# Mutating a nanobody against a bacterial MIP18 family-like protein

The surface this nanobody covers is built mostly from loops, with a few helical residues among them. It takes in a loop near the target's N-terminus, a threonine-bearing loop, a tryptophan and proline further along, and the C-terminal tail. The target is a bacterial MIP18 family-like domain-containing protein.

Target sequence: MITEELVRAALTNVVDPEIGLDIVNLGLVYRIDVLENGHLVDIDMTLTTPACPAGPQIIEQARQAVLSLADVYKGLEEVKINLVWTPFWNPSLMSEDAREELGFY

Starting nanobody: EVQLVESGGGLVQPGGSLRLSCAASGSIEGIIVVAWYRQAPGKGRELVAGILLGIYTDYADSVKGRFTISRDNAKNTLYLQMNSLRPEDTAVYYCAFLARERGSNERPRYWGQGTLVTVSS

Modelled complex:
Amino acid sequence: MITEELVRAALTNVVDPEIGLDIVNLGLVYRIDVLENGHLVDIDMTLTTPACPAGPQIIEQARQAVLSLADVYKGLEEVKINLVWTPFWNPSLMSEDAREELGFY
Amino acid sequence: EVQLVESGGGLVQPGGSLRLSCAASGSIEGIIVVAWYRQAPGKGRELVAGILLGIYTDYADSVKGRFTISRDNAKNTLYLQMNSLRPEDTAVYYCAFLARERGSNERPRYWGQGTLVTVSS
């Protein structure tokens, strides 16, 4: 059965093209719910700024990265990505490793 | 390639002020962090202040409330206003720019040659 941990791992393949770090280490993924016995994955995520020009690409890449899990977990049918702005992103949401890589700690 | 030249260092008494400047030239696209670091004799280089993505600022605890980082994008110049200087602020101050090269996993960091700040009575 698909799990939140597997979904989060798949999302590490999605890279913010401006910064060059994945959206999980950037702290852009706020909530992952596995629903309907693994048939639906529902995700809240945000962007570093509302004006991010790569926003639509990042959201679509996130959807496709999670949908790719259906190759192994055949029950997965739908992935819903919700773009949210509460709370607004800030650098304190980044992982410790991400802050160290940017020298911003 | 980015070239950075610091200026504004010097000798100042405790409680004094200095403003450091870092003039940037060359290819300035893809810059994600601009920052000031310092290195006191016999110590490692430490972050003093930085700006991430042009909008998020942070400061070392030891300088909060005394130092202000700012950037003039039109002049491609990074500033550090240092007020209420203390002897422990004595160090070589370096500006640094962190870039993200399009199509690469690398984030090269560019350094200036440094400017000496000495705070002593």

Numbering runs sequentially along each chain and follows no antibody scheme. All structures and binding effects here are computed, and only experiments could confirm them. Every mutation is in the nanobody, and each mutant is compared with the template, the best design up to that point.

## Tyr56Met

Tyr56Met is a much poorer predicted binder. In the template, Tyr56 of CDR2 lies against the target's Trp89 and Pro91 and hydrogen-bonds to its Thr48 backbone. Methionine offers neither a flat ring nor a hydroxyl, which may be why the mutant cannot be placed reliably on the target.

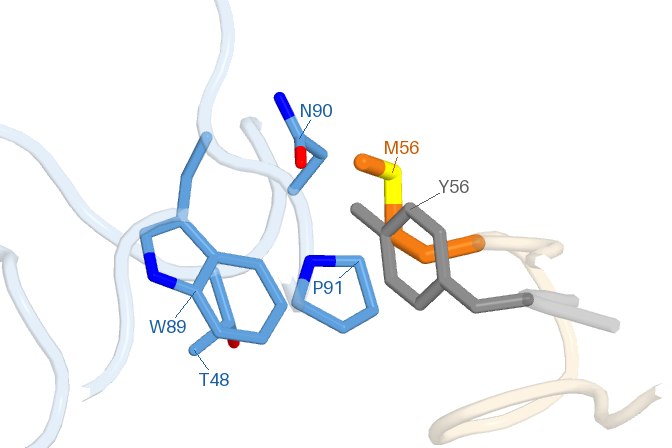
Tyr56Met, with the old side chain in gray, the new one in orange, and target Thr48, Trp89, Asn90 and Pro91 in blue. Throughout, dashed lines are the polar contacts of just the one model drawn; the text goes by what most predictions agree on, which may be fewer bonds.

## Gly50Ile

Gly50Ile is a better predicted binder and becomes the template. Glycine only grazes the target's Phe104, whereas isoleucine rests against the ring, and the nanobody's Asp58 loses its own contact there. In this background, the nonpolar side chain may be the more useful partner for Phe104.

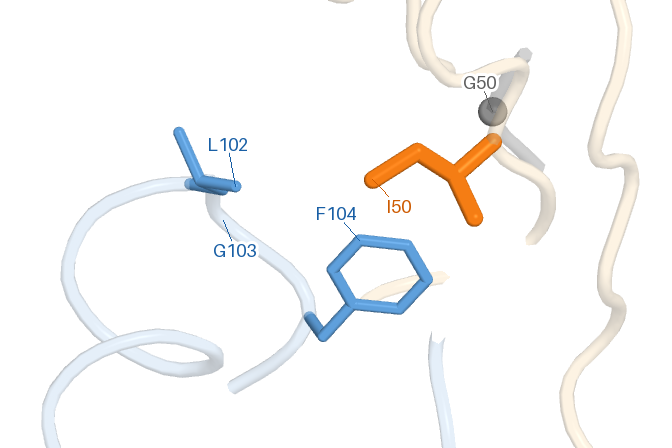
Gly50Ile beside target Leu102, Gly103 and Phe104.

## Tyr56Leu

With Tyr56Leu, the nanobody is a far poorer predicted binder, and no dependable complex emerges. Like methionine, leucine is hydrophobic but cannot reproduce tyrosine's ring against the target's Trp89 and Pro91 or its bond to Thr48. Hydrophobicity alone seems insufficient here.

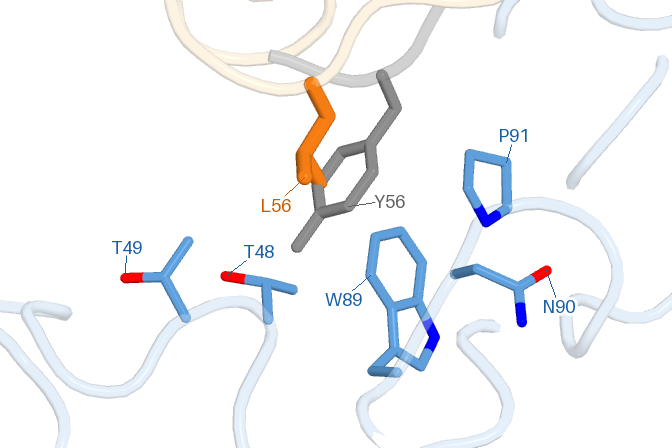
Tyr56Leu near target Thr48, Thr49, Trp89, Asn90 and Pro91.

## Leu52Val

Leu52Val makes a much poorer predicted binder. Leu52 of CDR2 sits among the target's Trp89, Pro91 and Phe104, linking separate stretches of that chain. The mutant's position on the target is uncertain, perhaps because the shorter valine cannot fill this space.

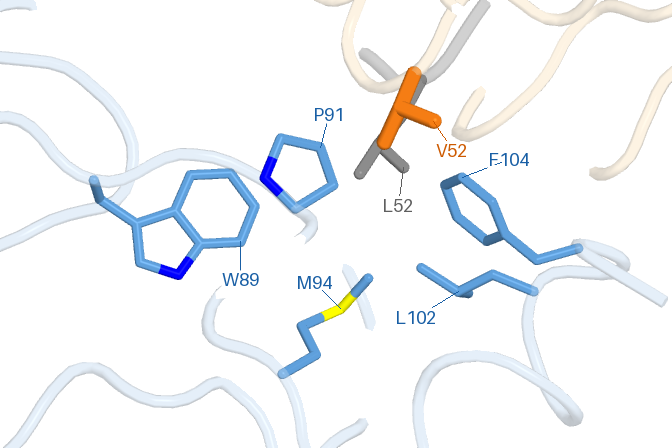
Leu52Val with target Trp89, Pro91, Met94, Leu102 and Phe104.

## Arg107Leu

The Arg107Leu mutant is a poorer predicted binder. Arg107 of CDR3 forms a salt bridge with the target's Glu101, hydrogen-bonds to its Gly20 backbone and touches Leu21. Leucine merely brushes target Ile19, and the nanobody's Arg100 loses contact with Gly20. The missing charge and hydrogen bond are the likely cost.

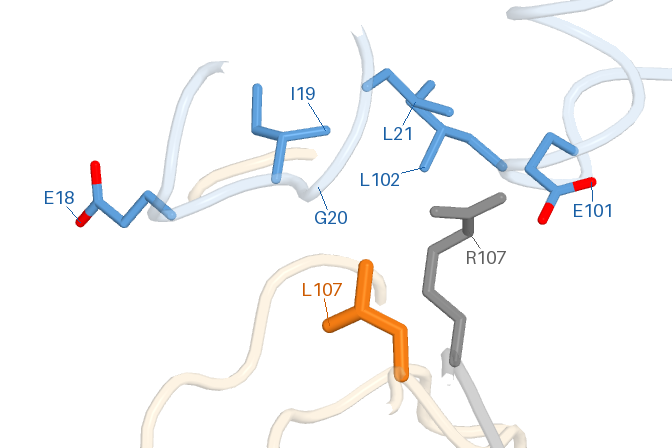
Arg107Leu alongside target Glu18 through Leu21, Glu101 and Leu102.

## Arg100Trp

Arg100Trp is a far poorer predicted binder, with no trustworthy binding arrangement. The template's Arg100, in CDR3, runs along the target's Ile19 and Gly20 and hydrogen-bonds to the Pro17 backbone. A broad, rigid indole probably cannot follow this loop as a flexible chain does, and it also removes a positive charge near target Glu18.

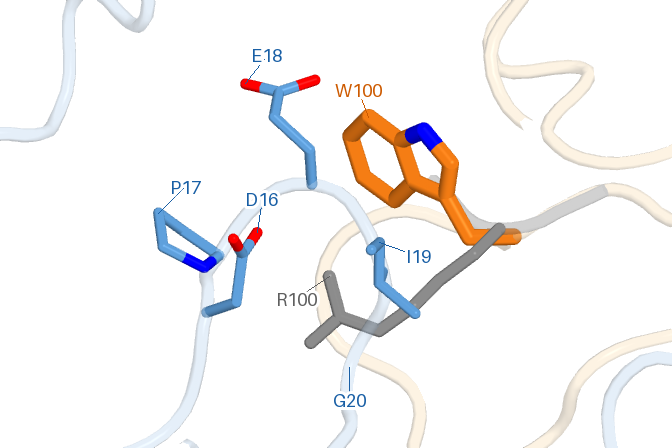
Arg100Trp, laid onto the template's pose, with target Asp16 through Gly20.

## Ile32Glu/Ile50Phe

Together, Ile32Glu and Ile50Phe give a much poorer predicted binder that cannot be positioned with confidence. In the template, Ile32 of CDR1 meets the target's Ile19, and Ile50 meets its Phe104. Glutamate puts a charge at a nonpolar contact, while phenylalanine may crowd its neighbors. Either or both could be responsible.

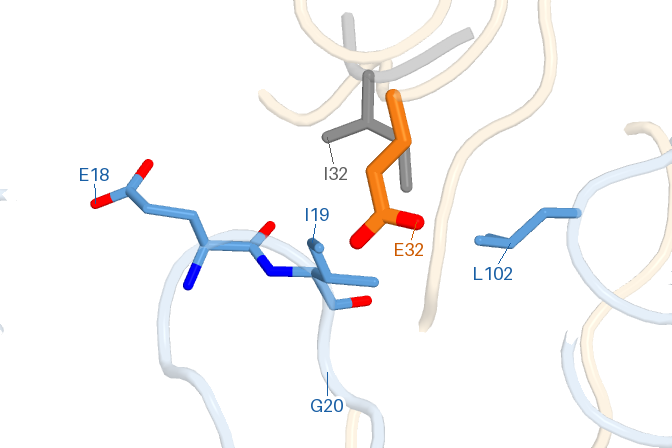
Ile32Glu, laid onto the template's pose, with target Glu18, Ile19, Gly20 and Leu102.

## Arg100Lys

Arg100Lys is a better predicted binder and is carried forward. Lysine gives up arginine's hydrogen bond to the target's Pro17, but keeps the contacts with Ile19 and Gly20 and also reaches Glu18. Its slimmer tip may suit this acidic loop while preserving the positive charge.

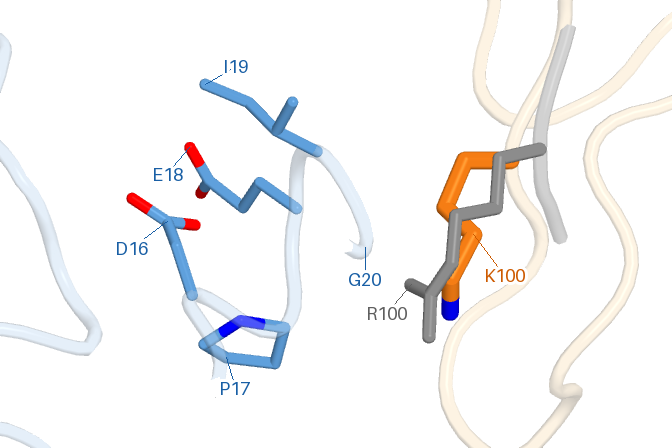
Arg100Lys against target Asp16 through Gly20.

## Pro108Thr

Pro108Thr yields a better predicted binder and takes over as the template. Neither residue makes lasting contact with the target, but the nanobody's Lys100 now hydrogen-bonds to the backbone of target Pro17. The effect is probably indirect: proline restricts the backbone, and replacing it may let CDR3 settle differently.

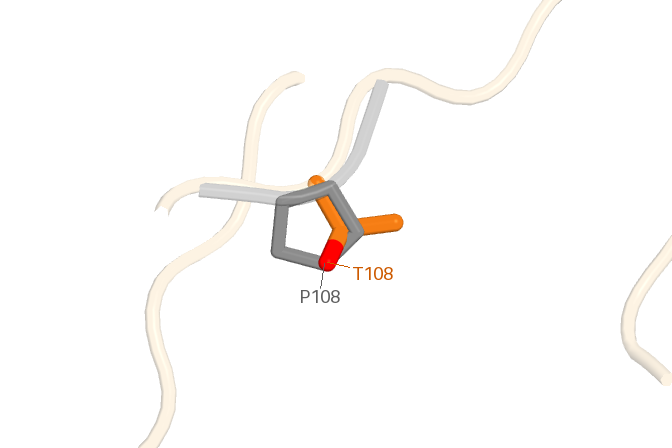
Pro108Thr, with no target residue close enough to be drawn.

## Asp58Arg

Asp58Arg is about as good a predicted binder as the template, which is retained. Asp58 has no persistent target contact in this background, whereas arginine lies against the target's Phe104 and Tyr105 and hydrogen-bonds to the Tyr105 backbone. The added contacts bring no evident gain, and they do not reveal why.

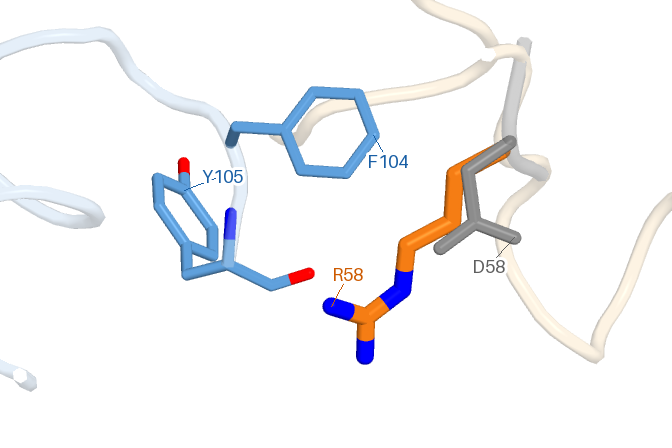
Asp58Arg next to target Phe104 and Tyr105.

## Arg107Lys

Arg107Lys is a comparable predicted binder, so arginine stays. Lysine preserves the salt bridge to the target's Glu101 and the bond to its Gly20 backbone. It adds a bond to Ile19 and touches Gly20 and Leu102 instead of Leu21. Elsewhere, the nanobody's Ile50 reaches target Gly103 and its Asn105 reaches Gly20, while Leu53 leaves target Thr48. Set beside the leucine mutant, this suggests that position 107 needs a long, positive hydrogen-bond donor.

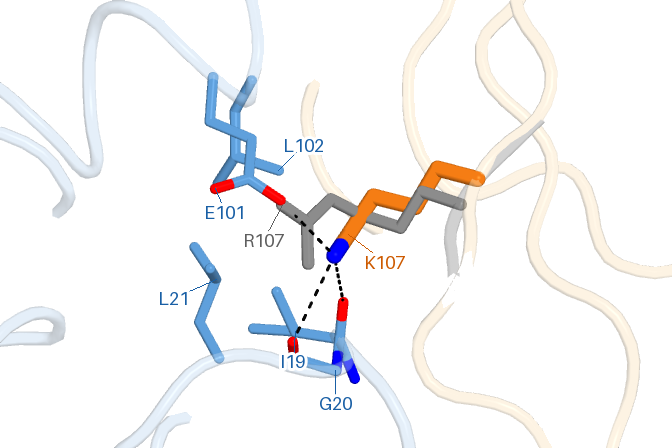
Arg107Lys with target Ile19, Gly20, Leu21, Glu101 and Leu102.

## Ile50Gly/Glu101Asp

The Ile50Gly/Glu101Asp pair is a better predicted binder and forms the new template. The restored glycine again only skims the target's Phe104, and the nanobody's Asp58 regains that ring. The nanobody's residue 101, distinct from the target's Glu101, makes no sustained contact before or after, although nearby Asn105 now touches target Gly20.

Neither mutation is tested alone in this background, so neither can take the credit. Isoleucine at position 50 helped earlier, yet it is evidently dispensable in this combination.

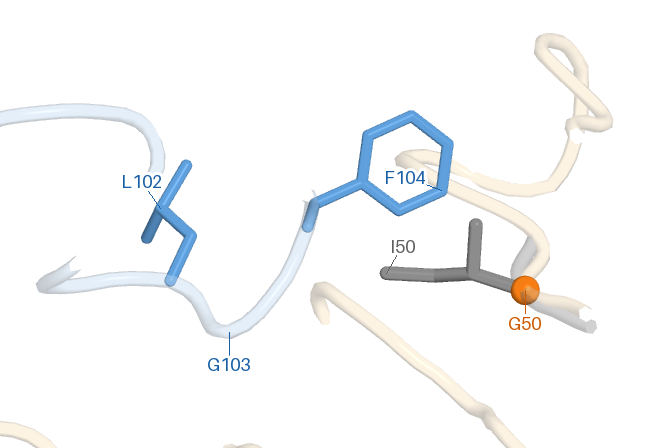
Ile50Gly beside target Leu102, Gly103 and Phe104.

## Val33Ile/Leu53Ile

Val33Ile/Leu53Ile is a poorer predicted binder. Ile33 presses on the target's Leu102 and Phe104, which valine hardly reaches, and the nanobody's Arg107 gains Leu102. Ile53, however, keeps only target Ile19, where leucine also meets Thr48. The nanobody's Tyr37, Lys100 and Asn105 lose their contacts with target Tyr105, Glu18 and Gly20, respectively. Tighter packing in one place may unsettle the wider fit, though the two mutations cannot be judged separately.

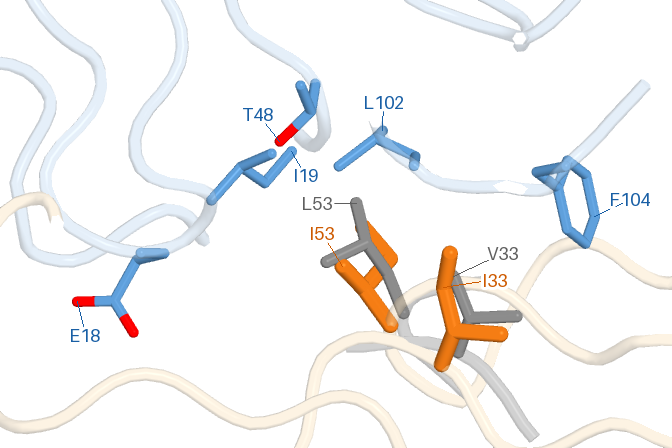
Leu53Ile and Val33Ile with target Glu18, Ile19, Thr48, Leu102 and Phe104.

## Leu52Phe

Leu52Phe is a much poorer predicted binder. Phenylalanine keeps leucine's contacts with the target's Trp89, Pro91 and Phe104 and adds Leu102, while the nanobody's Val33 settles against Phe104. These contacts do not explain the decline. Since the smaller valine also fares badly, the site may demand something close to leucine's size and shape.

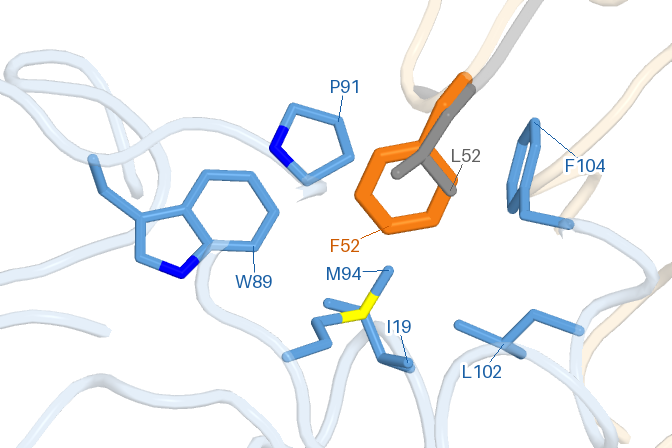
Leu52Phe among target Ile19, Trp89, Pro91, Met94, Leu102 and Phe104.

## Tyr56Phe/Lys100Arg

Combining Tyr56Phe with Lys100Arg produces a poorer predicted binder. Phe56 stays against the target's Trp89 and Pro91 but has no hydroxyl to bond with Thr48. Arg100 holds on to target Pro17 and Gly20 but loses Glu18 and Ile19. The nanobody's Tyr37 and Asn105 also part from target Tyr105 and Gly20, respectively.

The earlier preference for lysine means the decline cannot be pinned on the hydroxyl. The complex does remain well defined, unlike those with methionine or leucine at position 56, which suggests that the ring matters.

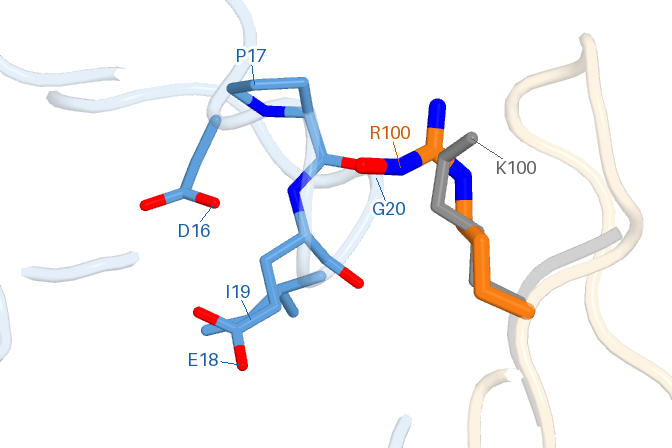
Lys100Arg against target Asp16 through Gly20.

## Leu52Asn/Asn105Tyr

Leu52Asn/Asn105Tyr is a far poorer predicted binder, and its placement on the target is unreliable. Asparagine brings a polar amide to leucine's seat among the target's Trp89, Pro91 and Phe104. Tyrosine adds bulk where the nanobody's Asn105 meets target Gly20. The sensitivity of position 52 makes it a plausible cause, but the tyrosine may contribute.

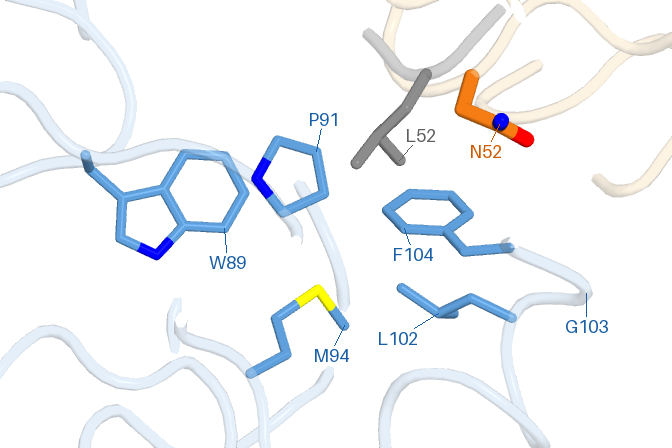
Leu52Asn with target Trp89, Pro91, Met94, Leu102, Gly103 and Phe104.

## The resulting design

The best design overall carries Arg100Lys/Glu101Asp/Pro108Thr, all in CDR3, with position 50 back at glycine. It is a far better predicted binder than the starting nanobody, and its interface is modelled with confidence.

Final nanobody: EVQLVESGGGLVQPGGSLRLSCAASGSIEGIIVVAWYRQAPGKGRELVAGILLGIYTDYADSVKGRFTISRDNAKNTLYLQMNSLRPEDTAVYYCAFLAKDRGSNERTRYWGQGTLVTVSS

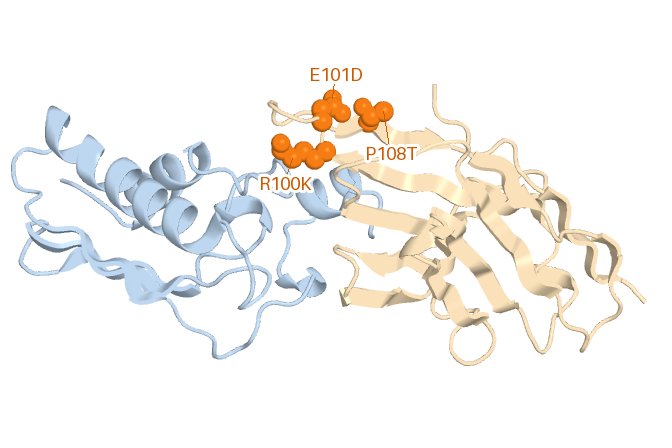
The final complex, with the target in pale blue, the nanobody in pale orange and the side chains that differ from the start as orange spheres.

## What this target wants from a binder

On the patch formed by the target's Trp89, Pro91 and Phe104, the predictions favor leucine at nanobody position 52 and tyrosine at 56, whose hydroxyl reaches the target's Thr48 backbone. Nonpolar Ile32 and Leu53 cover target Ile19. The target's tail is held by the nanobody's Leu98, Asp58 and framework residues Tyr37 and Leu47, with Arg109 bonding to the backbone of target Glu101. Of these tail contacts, only position 58 is probed, and it tolerates arginine.

Along the target's Pro17 to Leu21 loop, the predictions favor flexible, positive side chains that can bond to backbone: lysine at nanobody position 100, and arginine or lysine at 107, which also pairs with target Glu101. Just off the interface, they prefer threonine to proline at 108.

They disfavor a smaller or larger side chain at 52, an aliphatic one at 56, tryptophan at 100 and leucine at 107. On this surface, they favor matching shape and charge over simply adding contacts.